Target, a MoaD/ThiS family protein from Nitrospirales: MVTVLLFGQSLKDIVGASELQFEITEGTTLKSLIDAHPDPLEGLMTFLAKSEVLVTVNRKVAVIDSPIRDGDTIKLTHQTNPIFDGARWHNP

Starting binder, a nanobody (VHH) of 114 residues: QVQLVETGGGLVQPGGSLRLSCTASGFTVRDYNMTWYRQAPGKQRELVAVIFSEDGEANYTDSVRGRFTISRDNTKNMVYLQMNSLKPEDTAVYYCNVFPSKSWGQGTQVTVSS

Folding the sequences together gives this model.
């Protein structure tokens, strides 16, 4: 069983929860997990395709094709704070 | 205005340590997913570490896990990267940022030279 944590309101709204658990088999990736559970996970693919979601698996920075194993915690994090979209940085 | 300023880089021998600092203004670091990235010469910028706003936990790339520690000081509005057991492969410009911003500061140079 793996735990999926959804950080950020956008992801929580799509999934309808902040935490989900799934049974997995050997050879599972995050992508195959999502493909196997379109309700509720299908909506996440739009965000993952845009590289707006930070993916970590078992405290390690990861990607959608990363392998996942029994007991892993997967964090999917999305933040859309508009103050940083196109923001300018000042160098003193 | 939003600003992040990286400091603390330098020249260090393999096996050495450095602590990088990131001073933030114009926003509260506790409310954001704060990151460190690095860019070595001729390579793409890569995520090194993140500290998550929601649970306060840190995650790392495989290459630095166990050696680097990201932390934050919410009272000083600062983010840190403690780098231990440094290797020549860690040589890069290091950037503090807020995920998923693509606006970068000057960074701070870390050089690990045998």
């Amino acid at each position: 069983m793996v735990t999926v944590l959804l950080f950020g309101q956008s992801l929580k709204d799509i999934v309808g929860a902040s935490e989900l658990q799934f049974e997995i088999t050997e050879g599972t990736t995050l992508k195959s997990l999502i493909d196997a559970h379109p309700d509720p996970l299908e909506g996440l693919m739009t965000f993952l395709a845009k590289s707006e979601v930070l993916v970590t698996v078992n405290r390690k920075v990861a990607v959608i094709d990363s392998p996942i194993r029994d007991g892993d915690t997967i964090k999917l994090t999305h933040q859309t704070n508009p103050i940083f979209d196109g923001a300018r940085w000042h160098n003193p | 205005q939003v600003q992040l300023v990286e400091t603390g880089g330098g020249l260090v021998q393999p096996g050495g340590s450095l602590r990088l600092s990131c001073t933030a203004s114009g926003f509260t670091v506790r409310d954001y997913n704060m990151t460190w990235y690095r860019q070595a010469p001729g390579k793409q910028r890569e995520l090194v570490a993140v500290i998550f706003s929601e649970d306060g936990e840190a995650n790392y790339t495989d290459s630095v896990r166990g050696r680097f520690t990201i932390s934050r000081d919410n009272t000083k509005n600062m983010v840190y990267l403690q780098m231990n057991s440094l290797k020549p492969e860690d040589t890069a410009v290091y950037y503090c940022n807020v995920f998923p911003s693509k606006s970068w500061g000057q960074g701070t140079q870390v050089t690990v030279s045998s």

The site ran across the target's strands and neighbouring loops. The binder's CDR2 covered target F7, L54, T56 and T77, with acidic side chains reaching target K12, R59 and K75. The framework after CDR2 lay along target N58 to V61, while CDR1 and CDR3 met the target loop from Q79 to F84. Numbering is sequential along each chain and follows no antibody scheme.

All structures and binding outcomes here were computed, and none was measured. Each trial was compared with the template, the best design up to that point.

## Trial 1: F52→L + N59→F

Binder F52 rested on target F7, L54, T56, K75 and T77, while binder N59 hydrogen-bonded to target T56 and touched R59. Predicted binding was far weaker, and the variant could not be placed reliably. Phenylalanine cannot make the asparagine's hydrogen bond, a plausible cost, though the two mutations were not separated.

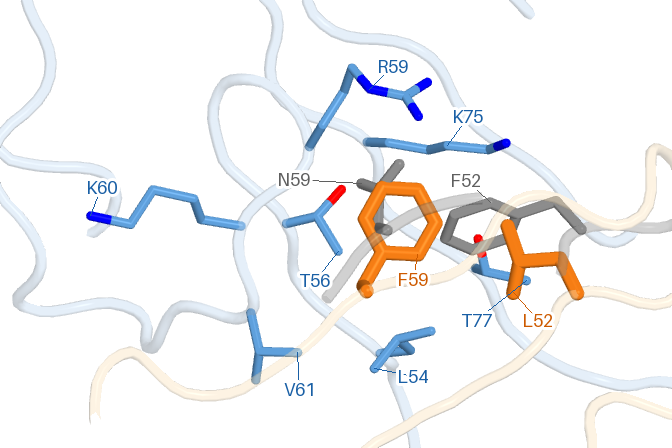
Binder F52→L + N59→F, with old side chains in gray, new ones in orange, and target residues including L54, T56, R59 and K75 in blue. Here and below, any dashes link polar atoms that lie close in one sampled model; the text counts only contacts that most of the models share.

## Trial 2: E54→F + S103→F

Binder E54 touched target F7, hydrogen-bonded to the G8 backbone and formed a salt bridge with K12. Binder S103 only grazed target G86 and A87. The variant scored below the template and had no dependable pose. Losing both of the glutamate's polar interactions may explain the drop.

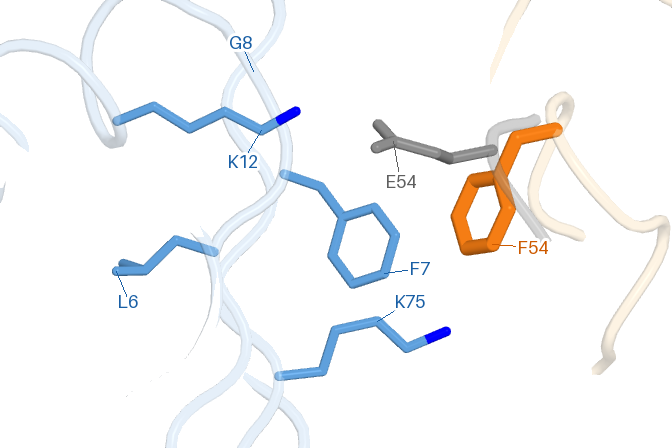
Binder E54→F beside target F7, G8 and K12.

## Trial 3: D55→E + S103→I

Binder D55 lay against target F7 and paired with K75, whereas binder S103 made little contact. This pair scored far below the template, with its placement uncertain. Glutamate keeps the charge but adds a carbon, so reach may matter at 55, although the isoleucine could also have been responsible.

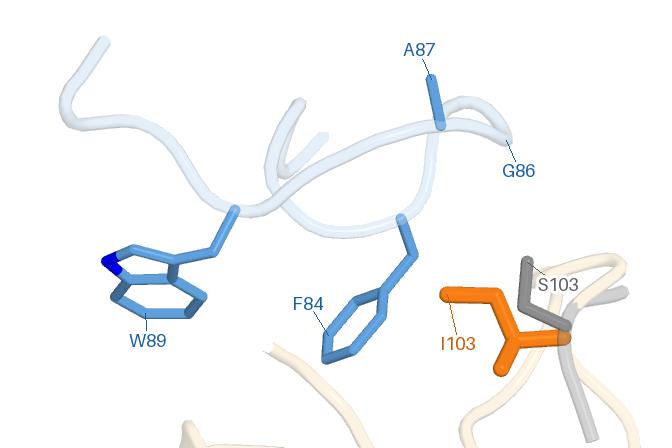
Binder S103→I near target F84, G86, A87 and W89.

## Trial 4: D55→Y + P100→L

Tyrosine replaced the binder aspartate paired with target K75, and leucine replaced a proline that brushed target Q79. The result was much weaker predicted binding and no reliable complex. Removing the salt bridge was one likely cost, and the leucine may also have altered CDR3.

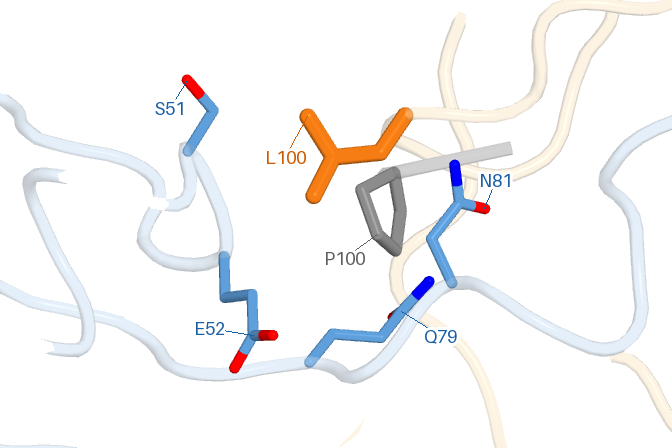
Binder P100→L near target E52, Q79 and N81.

## Trial 5: F27→D + Y32→K

Both binder rings touched target F84, and binder Y32 also met target Q79, N81 and I83, with a hydrogen bond to N81. The variant fell far below the template. Its contacts could not be assigned, but charged side chains would probably cover target I83 and F84 poorly.

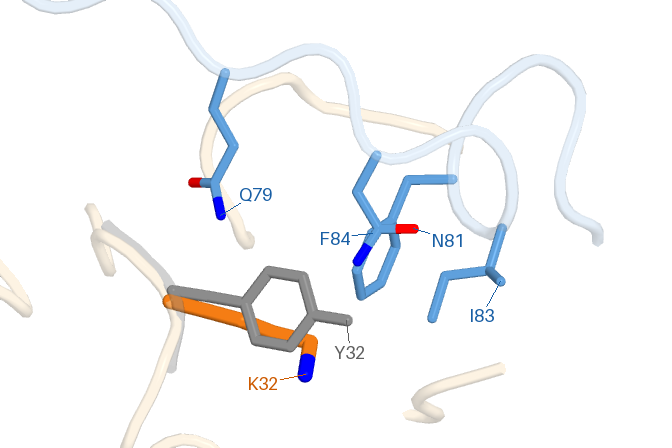
Binder Y32→K, laid onto the template's pose, with target Q79, N81, I83 and F84.

## Trial 6: F52→W + F99→E

Binder F52 sat on the target's strands, and binder F99 lay against target E52, V53 and L54. Predicted binding weakened sharply, leaving no trustworthy pose. A glutamate at 99 might be repelled by target E52, and tryptophan might crowd the strands.

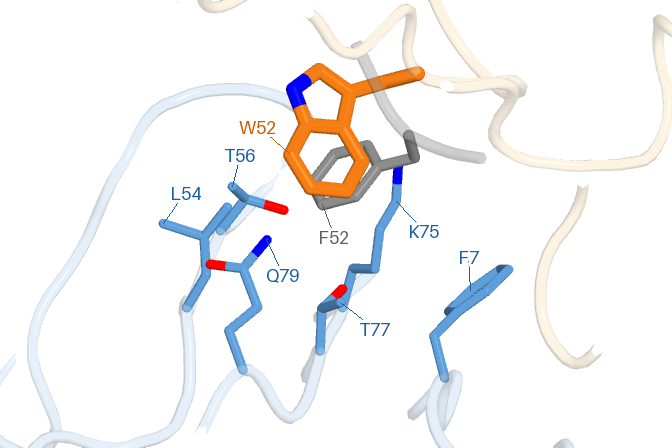
Binder F52→W among target F7, L54, T56, K75 and T77.

## Trial 7: N33→T + D55→Y

Binder N33 hydrogen-bonded to target Q79 through both backbone and side chain, while binder D55 paired with target K75. The design scored far below the template and could not be positioned with confidence. It shared D55→Y with trial 4, which cast suspicion on that mutation without clearing the threonine.

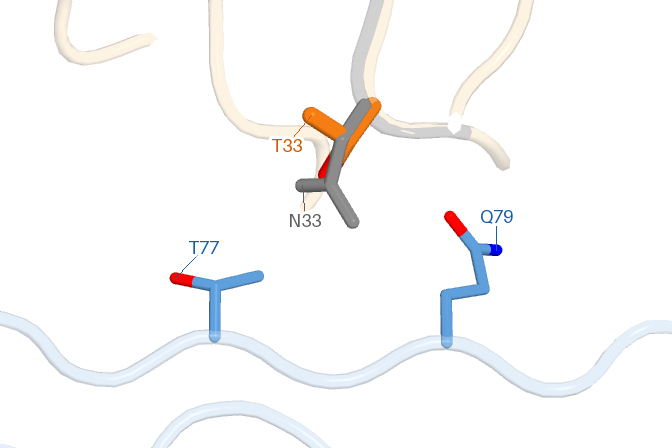
Binder N33→T, superimposed on the template's pose, beside target T77 and Q79.

## Trial 8: E54→W + P100→I

Binder E54 engaged target F7, G8 and K12, and binder P100 lay at the edge of target Q79. Predicted binding was much weaker. No reliable pose emerged, but as in trial 2, an aromatic ring could not have replaced the salt bridge to target K12.

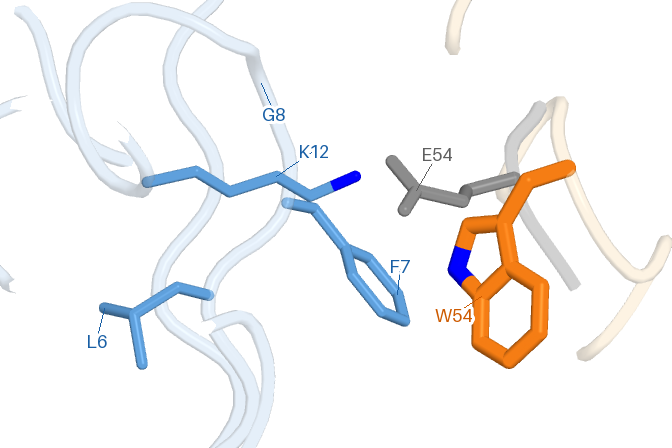
Binder E54→W, laid onto the template's pose, near target F7, G8 and K12.

## Trial 9: F99→L + P100→N

Both mutations fell in the binder's CDR3, at the ring resting on target E52 to L54 and the proline skimming target Q79. Predicted binding was stronger, and the variant became the template.

Binder L99 touched target L54, T77 and Q79 and made a backbone hydrogen bond to Q79. Binder N100 hydrogen-bonded to the backbones of target E52 and Q79. Elsewhere, binder N33 gained packing on target Q79, while binder T61 and S101 lost theirs on target V61 and F84, respectively. The new hydrogen bonds probably outweighed those losses, since asparagine offers donors that proline lacks, but the gain belonged to the pair.

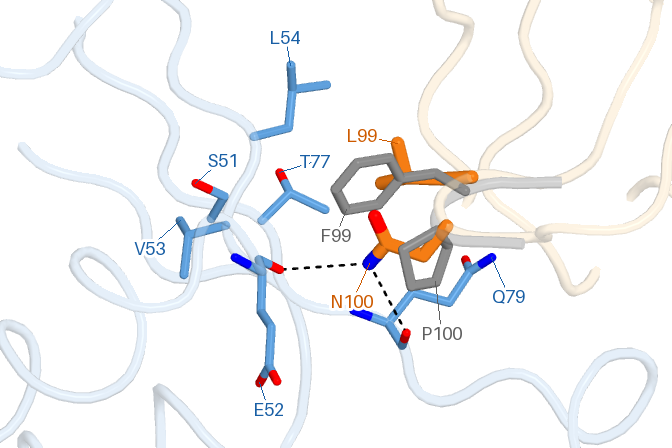
Binder F99→L + P100→N with target E52, L54, T77 and Q79.

## Trial 10: N33→L + L99→I

Binder N33 and L99 both hydrogen-bonded to target Q79, and the leucine also met target L54 and T77. The variant scored far below the new template, with no dependable placement. Leucine at 33 cannot make a side-chain hydrogen bond, and isoleucine's branch near the backbone may have fitted poorly at 99.

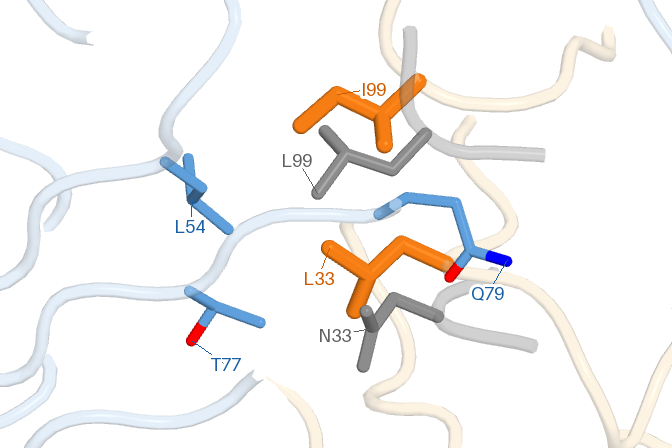
Binder N33→L + L99→I beside target L54, T77 and Q79.

## Trial 11: N59→E + S101→Y

Binder N59 bonded to target T56 and lay against R59, while binder S101 scarcely reached target N81 and W89. Predicted binding became far weaker, and the pose was uncertain. Target T56 may favor a neutral amide partner despite the positive charge nearby, or the tyrosine may have lacked room.

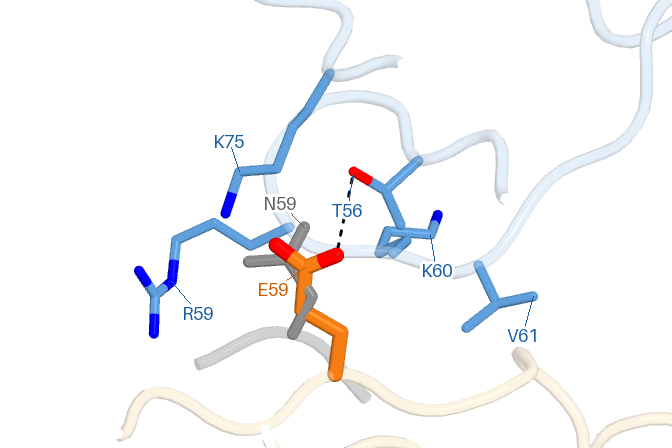
Binder N59→E near target T56, R59, K60 and K75.

## Trial 12: F52→N + V98→Y

In this template, binder F52 covered target F7, L54, K75 and T77, and binder V98 lightly touched target Q79 and N81. The pair scored far below it and gave no reliable complex. A small polar residue at 52 probably suited that largely nonpolar patch poorly, though added bulk at 98 was another possible cause.

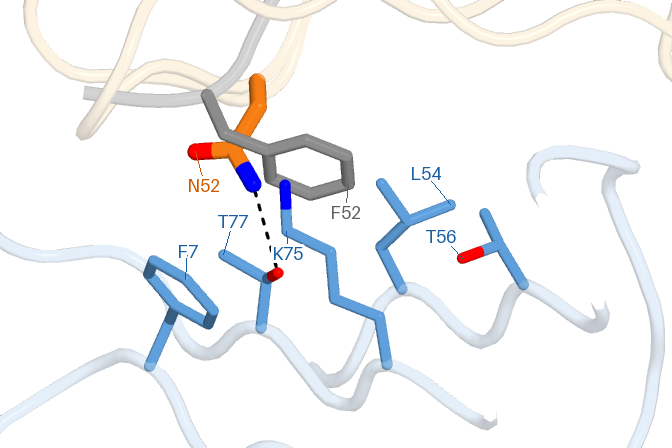
Binder F52→N facing target F7, L54, K75 and T77.

## Trial 13: F52→I + S103→W

Isoleucine replaced the same binder ring, and tryptophan replaced a serine that now touched and hydrogen-bonded to target W89. This design scored above the template, and both mutations were carried forward.

Binder I52 contacted target F7 and T77, and binder W103 lay against target W89. Binder T61 regained target V61, while binder L47, R65 and L99 lost a contact with target L54, N58 and Q79, respectively. A compact hydrophobic residue apparently sufficed at 52, and the two tryptophans may have packed favorably, but the contacts did not clearly explain the gain.

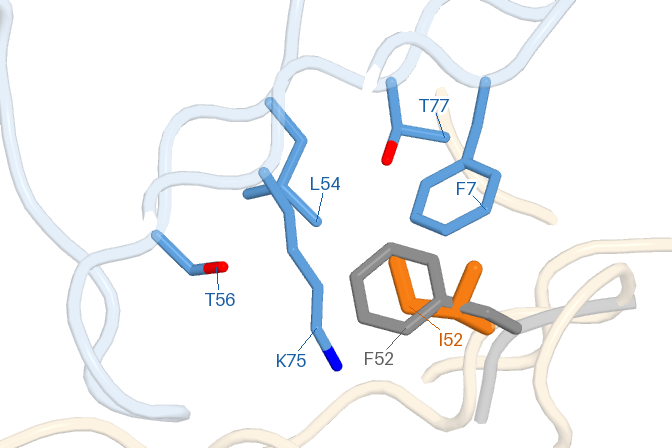
Binder F52→I facing target F7, L54, K75 and T77.

## Trial 14: Y32→F + I52→L

Binder Y32 rested on target I83 and F84, and binder I52 on target F7 and T77. Predicted binding was essentially unchanged, so the template stayed. Both new residues kept those partners, and binder F32 also touched target Q79. The tyrosine hydroxyl seemed dispensable here, and the tolerance of leucine pointed to N59→F as the likelier problem in trial 1.

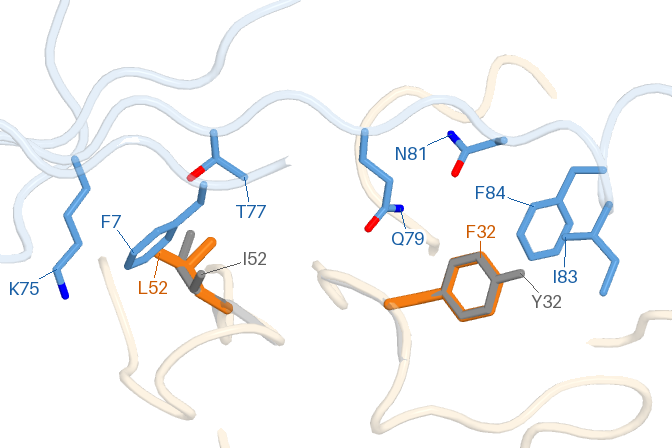
Binder Y32→F + I52→L with target F7, T77, Q79, I83 and F84.

## Trial 15: Y32→L + N33→Q

These mutations replaced the binder ring on target I83 and F84 and the adjacent amide bonded to target Q79. The variant landed far below the template, without a credible pose. Both kept the broad chemistry, suggesting that shape mattered: a flat ring at 32, a short amide at 33, or both.

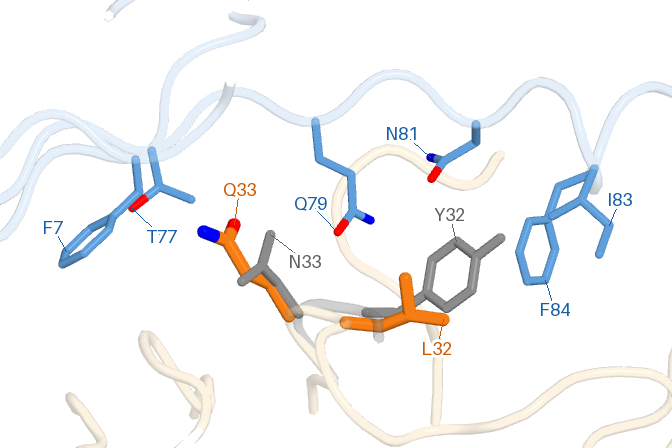
Binder Y32→L + N33→Q, overlaid on the template's pose, with target Q79, N81, I83 and F84.

## Trial 16: D31→H + I52→Y

Binder D31 made only glancing contact with target Q79, while binder I52 met target F7 and T77. Much weaker predicted binding followed, and the placement was unreliable. Since phenylalanine had been accommodated at 52, tyrosine's added hydroxyl may have been hard to bury, though the histidine could have contributed.

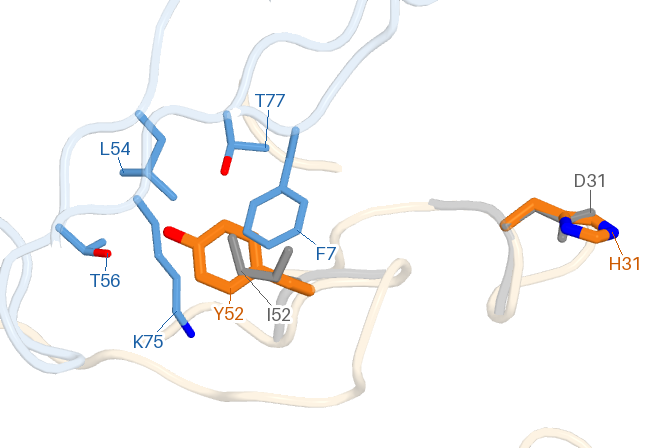
Binder D31→H + I52→Y, laid onto the template's pose, with target F7, L54, K75 and T77.

## Trial 17: E54→Y + W103→S

Binder E54 still engaged target F7, G8 and K12, and binder W103 leaned on target W89. The variant scored far below the template.

Binder Y54 touched target F7, G8 and T77 but made neither of the glutamate's polar bonds. Binder S103 met target W89 and hydrogen-bonded to the F84 backbone. Binder I52 gained target K75, and binder L99 lost its hydrogen bond to target Q79. Serine at 103 had served in earlier templates, so losing the glutamate was probably the larger cost.

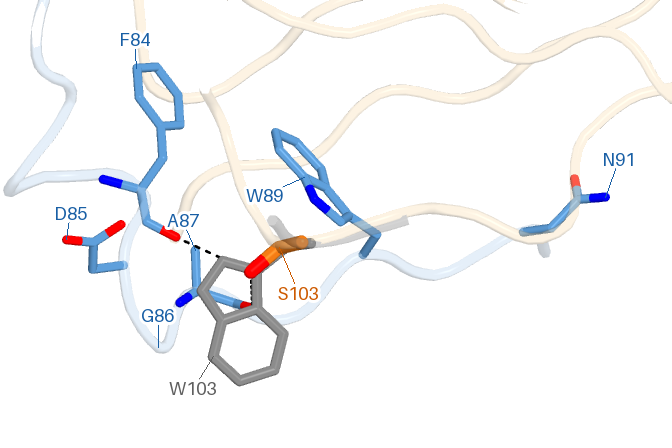
Binder W103→S near target F84, G86, A87 and W89.

## Trial 18: E57→D + A58→G

Binder E57 formed a salt bridge with target K75, and binder A58 just reached target R59. The pair strengthened predicted binding and became the template.

Binder D57 lay against target R59 and formed salt bridges with both it and K75, while binder G58 remained peripheral. Binder I52 gained contact with target K75, and binder R65 recovered its hydrogen bond to the target N58 backbone. The shorter acid probably fitted better between the two positive residues, perhaps helped by glycine's flexibility.

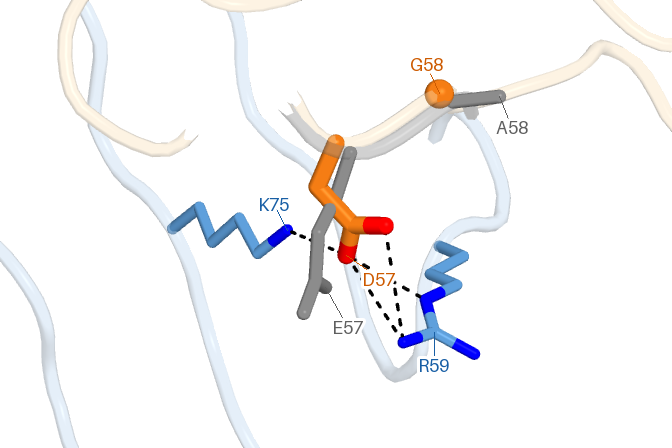
Binder E57→D + A58→G beside target R59 and K75.

## Trial 19: V50→M + I52→L

Binder V50 touched target L54, and binder I52 touched target F7 and K75. Predicted binding was far weaker, and the template was retained.

Binder M50 still met target L54, but binder L52 kept only target F7. Binder R65 lost its bond to target N58 and sat near the like charge of target K60. Leucine had been tolerated in trial 14, so the longer methionine may have shifted the interface, although the template had changed since then.

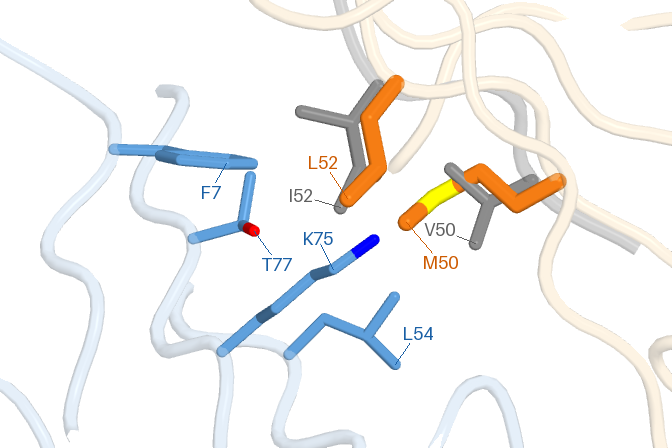
Binder V50→M + I52→L with target F7, L54, K75 and T77.

## The best design and what the target favors

The best design came from trial 18 and scored far above the start. It carried F52→I + E57→D + A58→G + F99→L + P100→N + S103→W.

Its sequence: QVQLVETGGGLVQPGGSLRLSCTASGFTVRDYNMTWYRQAPGKQRELVAVIISEDGDGNYTDSVRGRFTISRDNTKNMVYLQMNSLKPEDTAVYYCNVLNSKWWGQGTQVTVSS

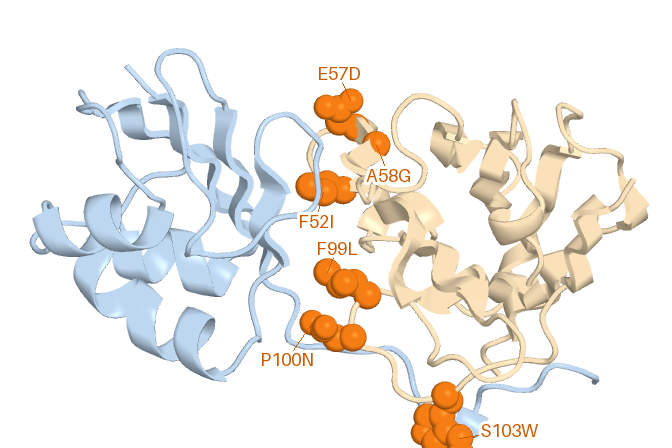
The final complex, with the target in pale blue, the binder in pale orange and side chains that differ from the start as orange spheres.

Because mutations came in pairs, preferences at single positions are inferences. On the target's strands, the predictions favored moderately sized hydrophobic residues, with binder V50 and L99 against target L54 and binder I52 against target F7 and K75. Around them they favored acids, with binder E54 paired to target K12, binder D55 to target K75, and binder D57 to target R59 and K75.

Target Q79 was a focus of hydrogen bonding, served by binder N33, N100 and the L99 backbone. An aromatic residue at binder 32 suited target I83, and binder N59 supplied an amide for target T56. The framework also contributed, through backbone pairing of binder Y60 with target R59 and V61 and a salt bridge from binder D62 to target K60, though neither was varied. Binder W103 had no clear contact in the final model, so its role remained uncertain.

The predictions disfavored variants that put aromatics in place of the binder's acids at 54 or 55, replaced its asparagines at 33 or 59, or put charges at 27, 32 or 99. The same held for those with methionine at 50, or asparagine, tyrosine or tryptophan at 52. Overall, they favored a compact hydrophobic centre, acids facing the target's basic rim, and short amides beside target Q79 and T56.